The surface our binder covers belongs to the protein component of ribonuclease P from Planctomycetales. It runs across helices, strands and loops, with many arginines and lysines surrounding a patch of aromatic and aliphatic side chains.

Here is the target: MRYGIGNHQRLRKPAEFRRVYDGRVRAGDDRLLVFGLPNDSSVTRFGLSVSRKHGNSVTRSQIKRRLREGFRLTQHELPVGWDLILIPRQGVIANTAEYAKSIRKLAAKLPRKI

And here is the starting binder, a minibinder of 69 residues: QEEEASEEEIERYMNRLFTLMAALDEADEEGEENEEADEELSRLSDEAKERFASSDGDGAMLYELARAL

Computed backbone of the complex, before any changes:
């Protein structure tokens, strides 16, 4: 049985990130900014952007892990066949459950904005 | 004109920011650091944040992105 999220569920190339942004579809709250666009498949994928402004390497690894887990926990509740870019807000302390709540809520808003 | 320069300027910021974001995500998948992309992203996001703080349209969207990065 496969554990967690496979690599096919990650955005990989700059063109994929840019395509999502160019669609101009986004939603945000106090924890997270999410861009998204349909990808013509049945698999919802995600990309992350966590930089040095989010903290040192330990903190950044924590944030990345919590975002991946948040996606994993909610992935079957998200719109089907979407590419998402998850951008955590600077200076926000959030656990996995809080990120999962934001991912679920914000991703659900995206199809209504098309 | 100022409007044309603004659109061109926004495009340059967008291209750079998203290229750097993807580079950092790729390094993370490989279990590696990309210090140069991290440093450049930090500088560029700060510049965009200051430049577009009161903007509308695409500038406001770029500001929102820059604030998160």
């Amino acid at each position: 049985m496969r554990y967690g999220i496979g690599n096919h569920q990650r955005l990989r190339k700059p063109a994929e990130f840019r395509r999502v942004y160019d669609g101009r579809v986004r939603a945000g709250d106090d924890r997270l900014l999410v861009f998204g666009l349909p990808n013509d498949s049945s698999v919802t994928r995600f990309g992350l952007s966590v930089s040095r402004k989010h903290g040192n390497s330990v903190t950044r690894s924590q944030i990345k892990r919590r975002l991946r887990e948040g996606f994993r926990l909610t992935q079957h509740e998200l719109p089907v066949g979407w590419d998402l870019i998850l951008i955590p807000r600077q200076g926000v302390i959030a656990n996995t459950a809080e990120y999962a709540k934001s991912i679920r809520k914000l991703a659900a808003k995206l199809p209504r904005k098309i | 004109q100022e409007e044309e320069a603004s659109e061109e300027e926004i495009e340059r910021y967008m291209n750079r920011l998203f290229t750097l974001m993807a580079a950092l995500d790729e390094a993370d998948e490989e279990g590696e650091e990309n210090e140069e992309a991290d440093e450049e992203l930090s500088r560029l996001s700060d510049e965009a944040k200051e430049r577009f703080a009161s903007s509308d349209g695409d500038g406001a969207m770029l500001y929102e992105l820059a604030r998160a990065l």

Every structure and outcome here is computed by a prediction model, and none is measured.

At the start, the binder's first helix lies against target Phe17 and Tyr21, its second faces target Arg52 and Lys53, and its third reaches target Arg24, Arg26 and Phe35. Each trial makes replacements in the best design so far, which we call the template. Replaced residues are always the binder's, and the partners they touch are the target's.

We begin with Glu11→Lys + Glu39→Asp + Ala66→Arg. Relative to the template, this weakens the predicted association. Glu11 had a salt bridge with target Arg18, Glu39 had one with Arg52, and Ala66 only grazed Gln90. The variant has no reliable pose, so we can only infer that added positive charge suits this basic surface poorly.

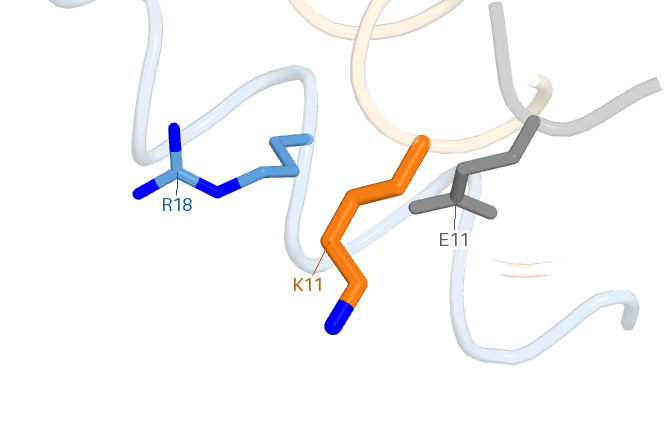
Glu11→Lys beside target Arg18, with the old side chain gray, the new one orange and the target's residues blue. Only one of the repeated predictions is pictured each time, with dashes for its possible hydrogen bonds; the text counts only contacts that most of the models share.

Asp46→Ser + Met61→Gln + Arg67→Tyr greatly weakens predicted binding. In the template, Asp46 pairs with target Lys53, Met61 rests against Tyr21, Arg24, Arg26 and Phe35, and the backbone of Arg67 bonds to Gln90. The model cannot place the variant with confidence. Removing a charge partner and putting a polar amide among aromatic rings could both be costly.

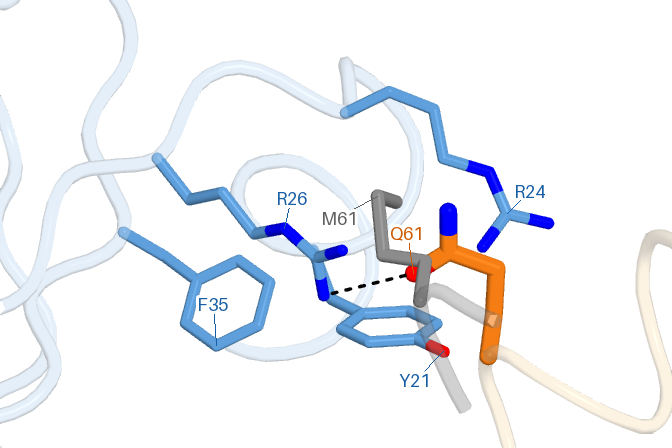
Met61→Gln among target Tyr21, Arg24, Arg26 and Phe35.

A quick pass on Ser45→Phe + Met61→Pro: it seems, in the model, to hurt binding badly. Again no dependable pose emerges. Phenylalanine cannot keep the hydrogen bond from Ser45 to target Lys53, while proline lacks methionine's reach and may disrupt the third helix.

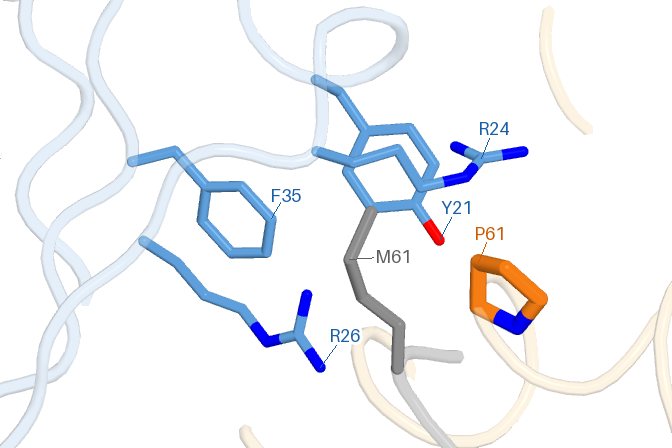
Met61→Pro with target Tyr21, Arg24, Arg26 and Phe35.

Against the template, Phe18→Met + Asp25→Ala strengthens the predicted association. Phe18 lay against target Phe17 and Tyr21, whereas the flexible methionine settles against Pro14, Phe17 and Arg18. Ala25 still touches Phe17, but gives up the aspartate's salt bridge with Arg10 and hydrogen bond to the Leu48 backbone. Perhaps the helix sits more comfortably with slimmer side chains, although we cannot divide the credit. This becomes the template.

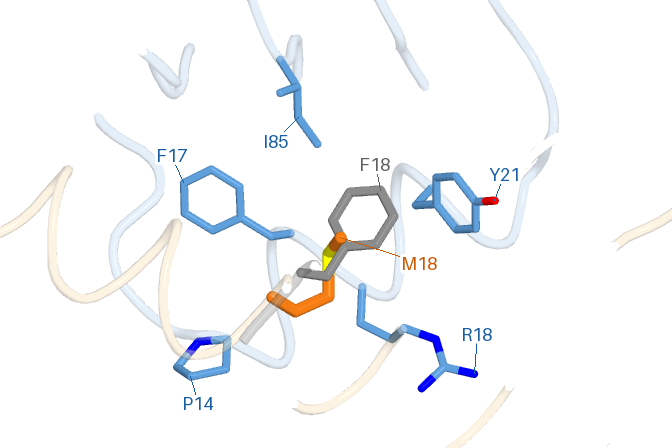
Phe18→Met near target Pro14, Phe17, Arg18, Tyr21 and Ile85.

Glu29→Lys + Leu41→Glu + Ala68→Glu sharply weakens modelled binding, and the variant has no trustworthy pose. Lysine reverses a charge that was paired with target Arg12. Leu41 only brushed Ser51, and Ala68 lay lightly against a region including Leu33 and Ile87, where a carboxylate would probably be unwelcome. We keep the template.

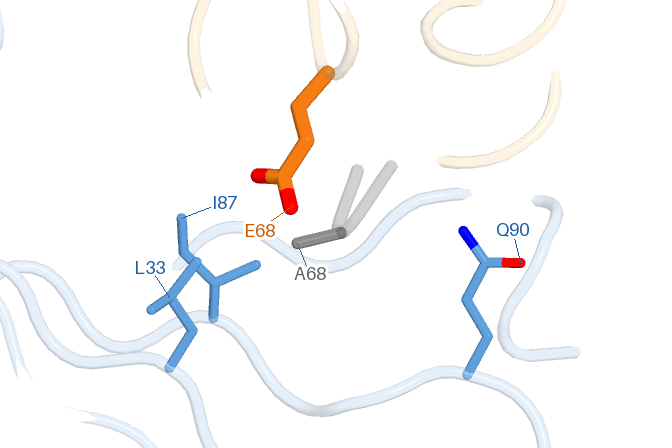
Ala68→Glu, laid onto the earlier design's pose, with target Leu33, Ile87 and Gln90.

Now Asn15→Asp + Ala25→Gly + Asp38→Glu, which seems to hurt predicted binding. Asp15 turns a hydrogen bond with target Arg18 into a salt bridge, and Glu38 keeps the bridge to Arg60 while its packing shifts there from Arg52. But Gly25 loses Phe17, and binder Glu39 loses its bridge to Arg52. Glycine also tends to loosen a helix, which may help outweigh the new charge pair.

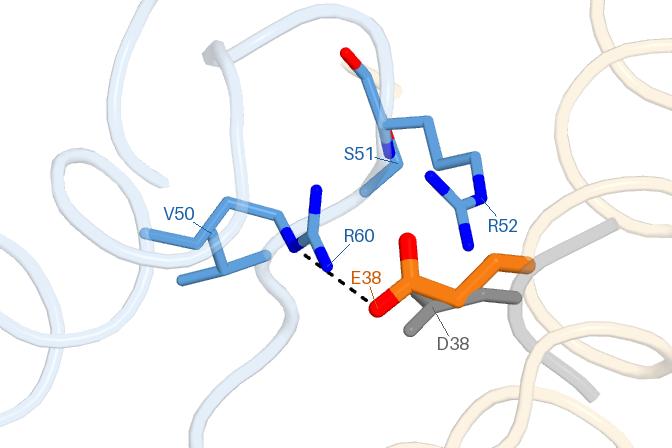
Asp38→Glu near target Val50, Ser51, Arg52 and Arg60.

Compared with the template, Ala22→Asp + Asp28→Glu + Asp46→Ser weakens the computed association considerably. Ala22 fitted against target Lys13, Pro14 and Phe17, and aspartate retains only Pro14. The longer Glu28 trades bridges with Arg10 and Arg68 for one with Lys64, while Ser46 lets go of Lys53. Binder Met18 also leaves Pro14 and Phe17, suggesting that the first helix has been unseated.

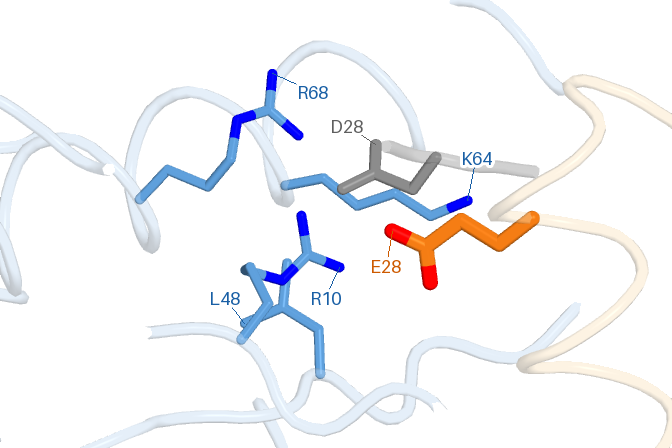
Asp28→Glu with target Arg10, Leu48, Lys64 and Arg68.

Glu26→Asn + Arg67→Glu strengthens predicted binding. Glu26 had no lasting partner, but asparagine hydrogen-bonds to target Arg12, including its backbone. Glu67 loses the backbone bond to Gln90 and hardly touches the target, though swapping positive for negative charge may suit so basic a surface. Either could be responsible, and both go into the template.

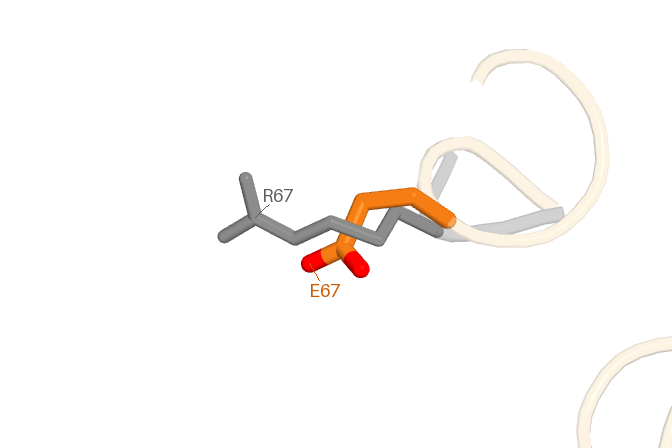
Arg67→Glu, with no target residue close enough to be drawn.

A first look at Ala22→Asp + Glu29→Arg suggests that it hurts modelled binding severely. Once more Asp22 keeps only target Pro14, and binder Met18 and Met21 come away from Phe17. Position 29 makes only glancing contact before or after, but now carries a positive charge near target Arg12. The recurring loss at Phe17 hints that aspartate fits poorly at 22.

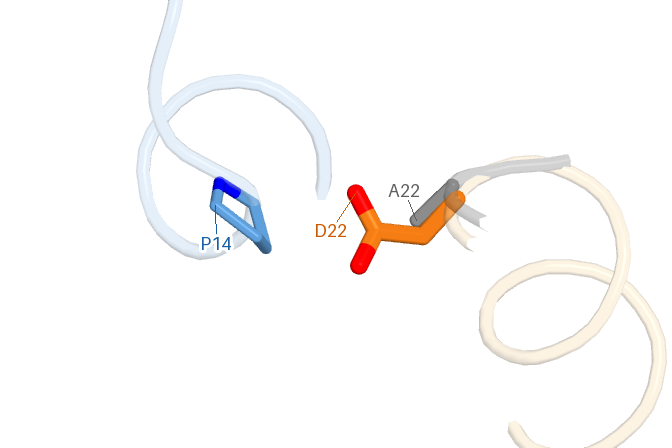
Ala22→Asp beside target Pro14, with the old binder laid onto the new pose.

Relative to the template, Leu62→Met strengthens the predicted association. Leucine offered target Tyr21 just a backbone hydrogen bond. Methionine keeps that bond and also packs against the tyrosine, probably because its longer, unbranched chain can reach it. Nearby, binder Met61 gains contact with target Phe35, and binder Ala68 with target Leu33. This replacement stands alone, so it earns the credit, and we carry it forward.

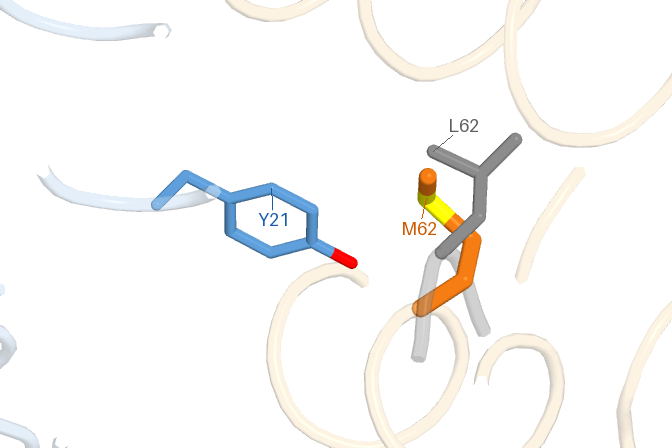
Leu62→Met next to target Tyr21.

Ala22→Gln + Glu64→Asp markedly weakens computed binding. Glutamine, like aspartate before it, holds target Pro14 but loses Lys13 and Phe17. Since glutamine is neutral, the trouble at 22 may be size more than charge. The shorter Asp64 preserves the salt bridge with Arg26 but no longer rests on Leu33.

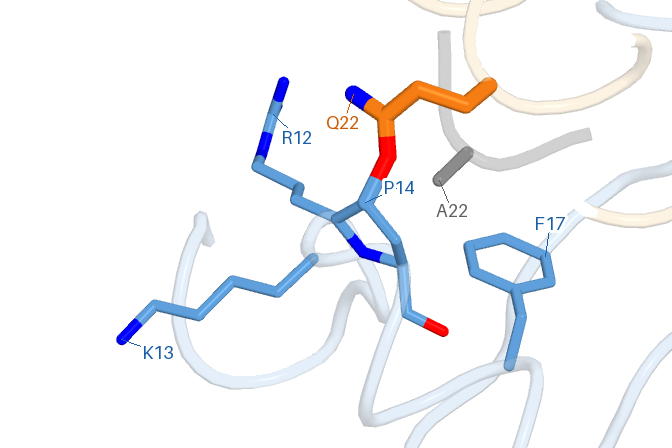
Ala22→Gln with target Arg12, Lys13, Pro14 and Phe17.

A quick pass on Ala23→Ile: it seems to hurt binding in the model. Neither side chain has a steady contact with the target, so local contacts do not explain this. Elsewhere, binder Asp28 loses its bridge to target Lys64 and binder Met61 slips off target Phe35. A β-branched residue may disturb the helix, but that is conjecture.

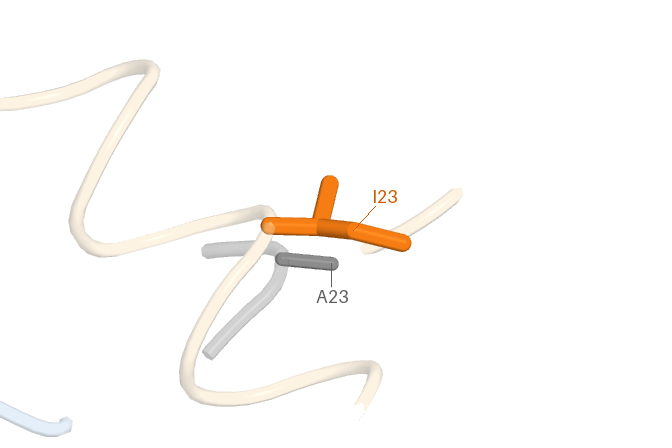
Ala23→Ile, with no target residue near enough to be drawn.

Set against the template, Ala25→Arg + Ser45→Gly greatly weakens the predicted association. Arg25 still touches target Phe17, but binder Met21 and Ala22 lose that ring, as though the bulky, positive side chain were wedging the helix away. Gly45 also forfeits the hydrogen bond to Lys53.

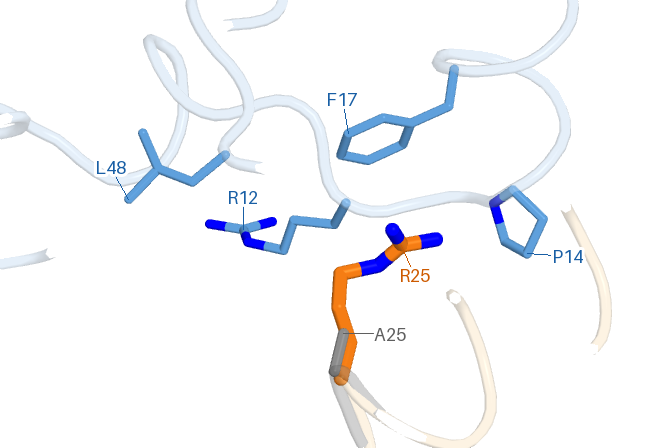
Ala25→Arg near target Arg12, Pro14, Phe17 and Leu48, with the old binder laid onto the new pose.

Ser42→Asp + Met61→Ile substantially weakens predicted binding. Asp42 exchanges packing on target Arg52 for a salt bridge with Lys53. Isoleucine keeps Arg24 and Arg26 but loses Tyr21 and Phe35, and binder Met62 stops packing against Tyr21 too. Hydrophobicity alone appears insufficient at 61, where length and shape probably matter.

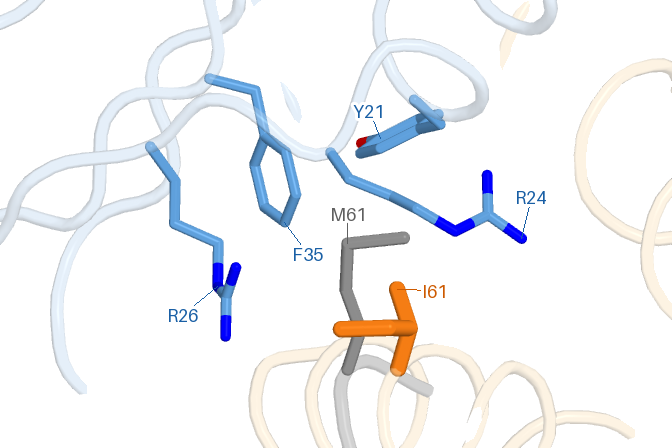
Met61→Ile among target Tyr21, Arg24, Arg26 and Phe35.

Next comes Glu30→Gln + Asp38→Trp + Asp46→Trp, which seems to hurt modelled binding a great deal. These acids formed salt bridges with target Arg12, Arg60 and Lys53, respectively, and Asp38 also bonded to the Arg52 backbone. With no credible pose for the variant, lost charge pairing and added bulk are both plausible causes.

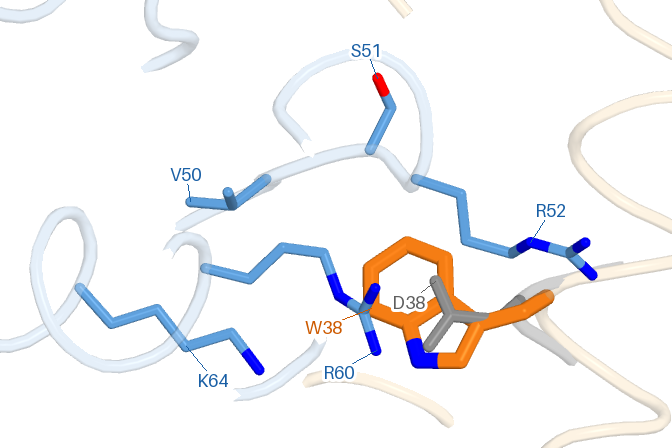
Asp38→Trp with target Val50, Ser51, Arg52, Arg60 and Lys64.

Relative to the template, Asn26→Trp weakens the computed association by a wide margin. Tryptophan still lies against target Arg12 and bonds to its backbone, but the hydrogen bond to its side chain disappears. Farther off, binder Met61 loses target Phe35 and binder Met62 loses target Tyr21. The large ring may be shifting the whole binder, and here no other replacement shares the blame.

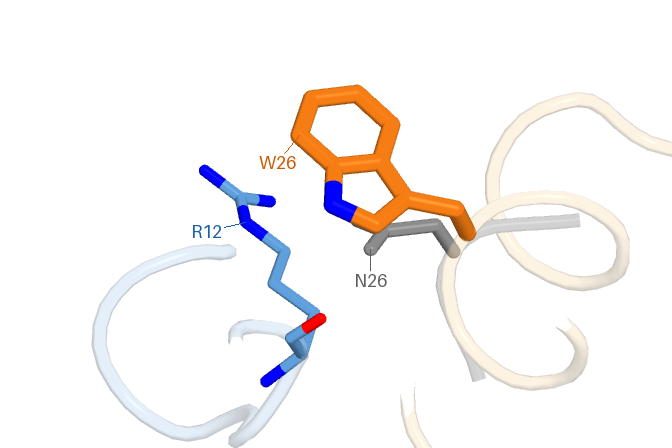
Asn26→Trp beside target Arg12.

Met14→Ala + Ala22→Ser + Ala25→Ser strengthens predicted binding. Ala14 touches target Arg18 and Tyr21 just as methionine did. Ser22 loses Lys13 but, unlike the larger residues tried there, keeps both Pro14 and Phe17. Ser25 stays against Phe17 and adds hydrogen bonds to Arg10 and the Leu48 backbone. A hydroxyl offers bonding with little bulk, an attractive explanation that this trial cannot isolate. All three enter the template.

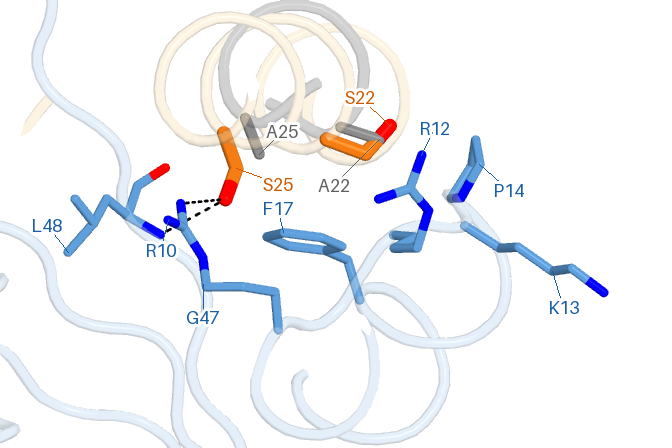
Ala25→Ser and Ala22→Ser with target Arg10, Arg12, Lys13, Pro14, Phe17, Gly47 and Leu48.

A quick look at Asn26→Trp + Glu29→Gln + Met61→Tyr: it seems to hurt predicted binding. Trp26 touches target Arg12 without the backbone hydrogen bond, and Gln29 swaps a salt bridge with Arg12 for a hydrogen bond to Asn7. Tyr61 keeps methionine's partners and adds hydrogen bonding with Tyr21. Since Trp26 was damaging by itself, we cannot count this result against the tyrosine.

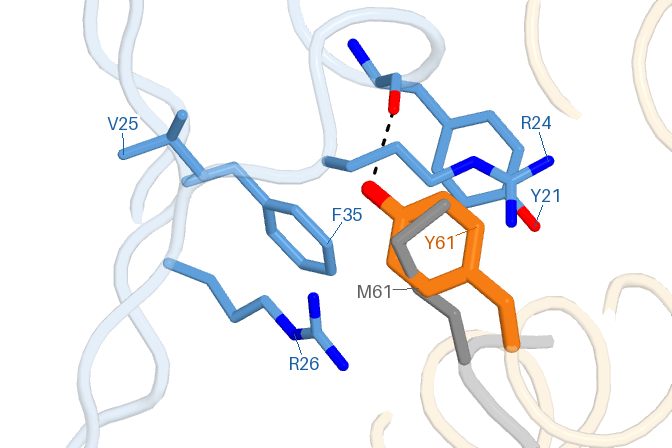
Met61→Tyr among target Tyr21, Arg24, Val25, Arg26 and Phe35.

Compared with the template, Ser25→Asp + Asp58→Ile weakens the predicted association. Asp25 makes a salt bridge with target Arg10 in place of serine's hydrogen bonds there, and it keeps Phe17 and the Leu48 backbone. Ile58 abandons the bridge to Arg24 and merely skims the surface. That loss may be the cause, or aspartate may be harder than serine to bury at 25. The template stays.

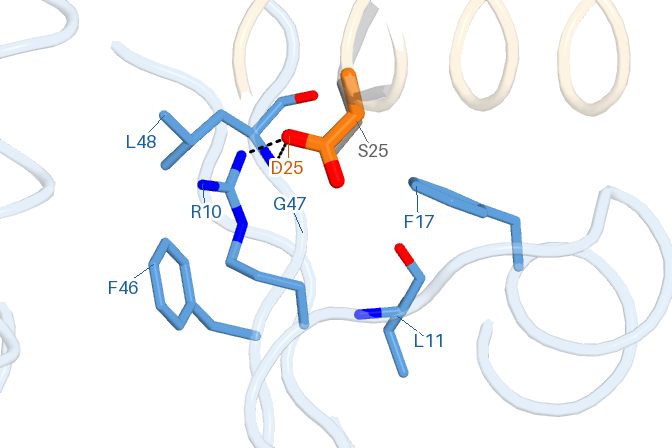
Ser25→Asp with target Arg10, Leu11, Phe17, Phe46, Gly47 and Leu48.

The best design overall therefore carries Met14→Ala + Phe18→Met + Ala22→Ser + Asp25→Ser + Glu26→Asn + Leu62→Met + Arg67→Glu. It is predicted to bind far better than the starting design, with a confidently modelled interface.

Here is its sequence: QEEEASEEEIERYANRLMTLMSALSNADEEGEENEEADEELSRLSDEAKERFASSDGDGAMMYELAEAL

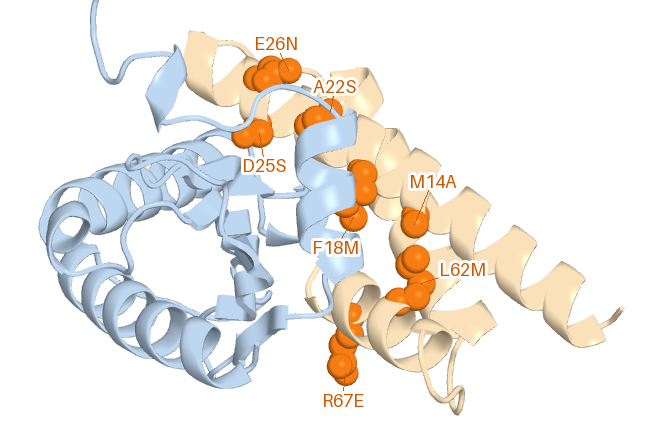
The whole final complex, with the target pale blue, the binder pale orange and the side chains that differ from the start as orange spheres.

So what does this target want, remembering that most replacements came in groups? The predictions favor close, flexible packing on its aromatic patch. Binder methionines at 18 and 21 cover target Phe17, while those at 61 and 62, together with binder Leu65, cover target Tyr21 and Phe35. Binder positions 22 and 25 do best with alanine or serine, and asparagine at 26 suits the backbone of target Arg12.

Around that core, the predictions favor keeping the binder's acids opposite the target's bases: Glu11 with Arg18, Asp28 with Arg10 and Arg68, Glu29 with Arg12, Asp38 with Arg60, Glu39 with Arg52, Asp46 with Lys53, Asp58 with Arg24, and Glu64 with Arg26. They disfavor added positive charge, anything larger than serine at binder position 22, glycine or arginine at 25, isoleucine at 23, tryptophan at 26, and glutamine, proline or isoleucine at 61. And in these models, a new salt bridge does not rescue a design that loses its fit against the aromatic rings.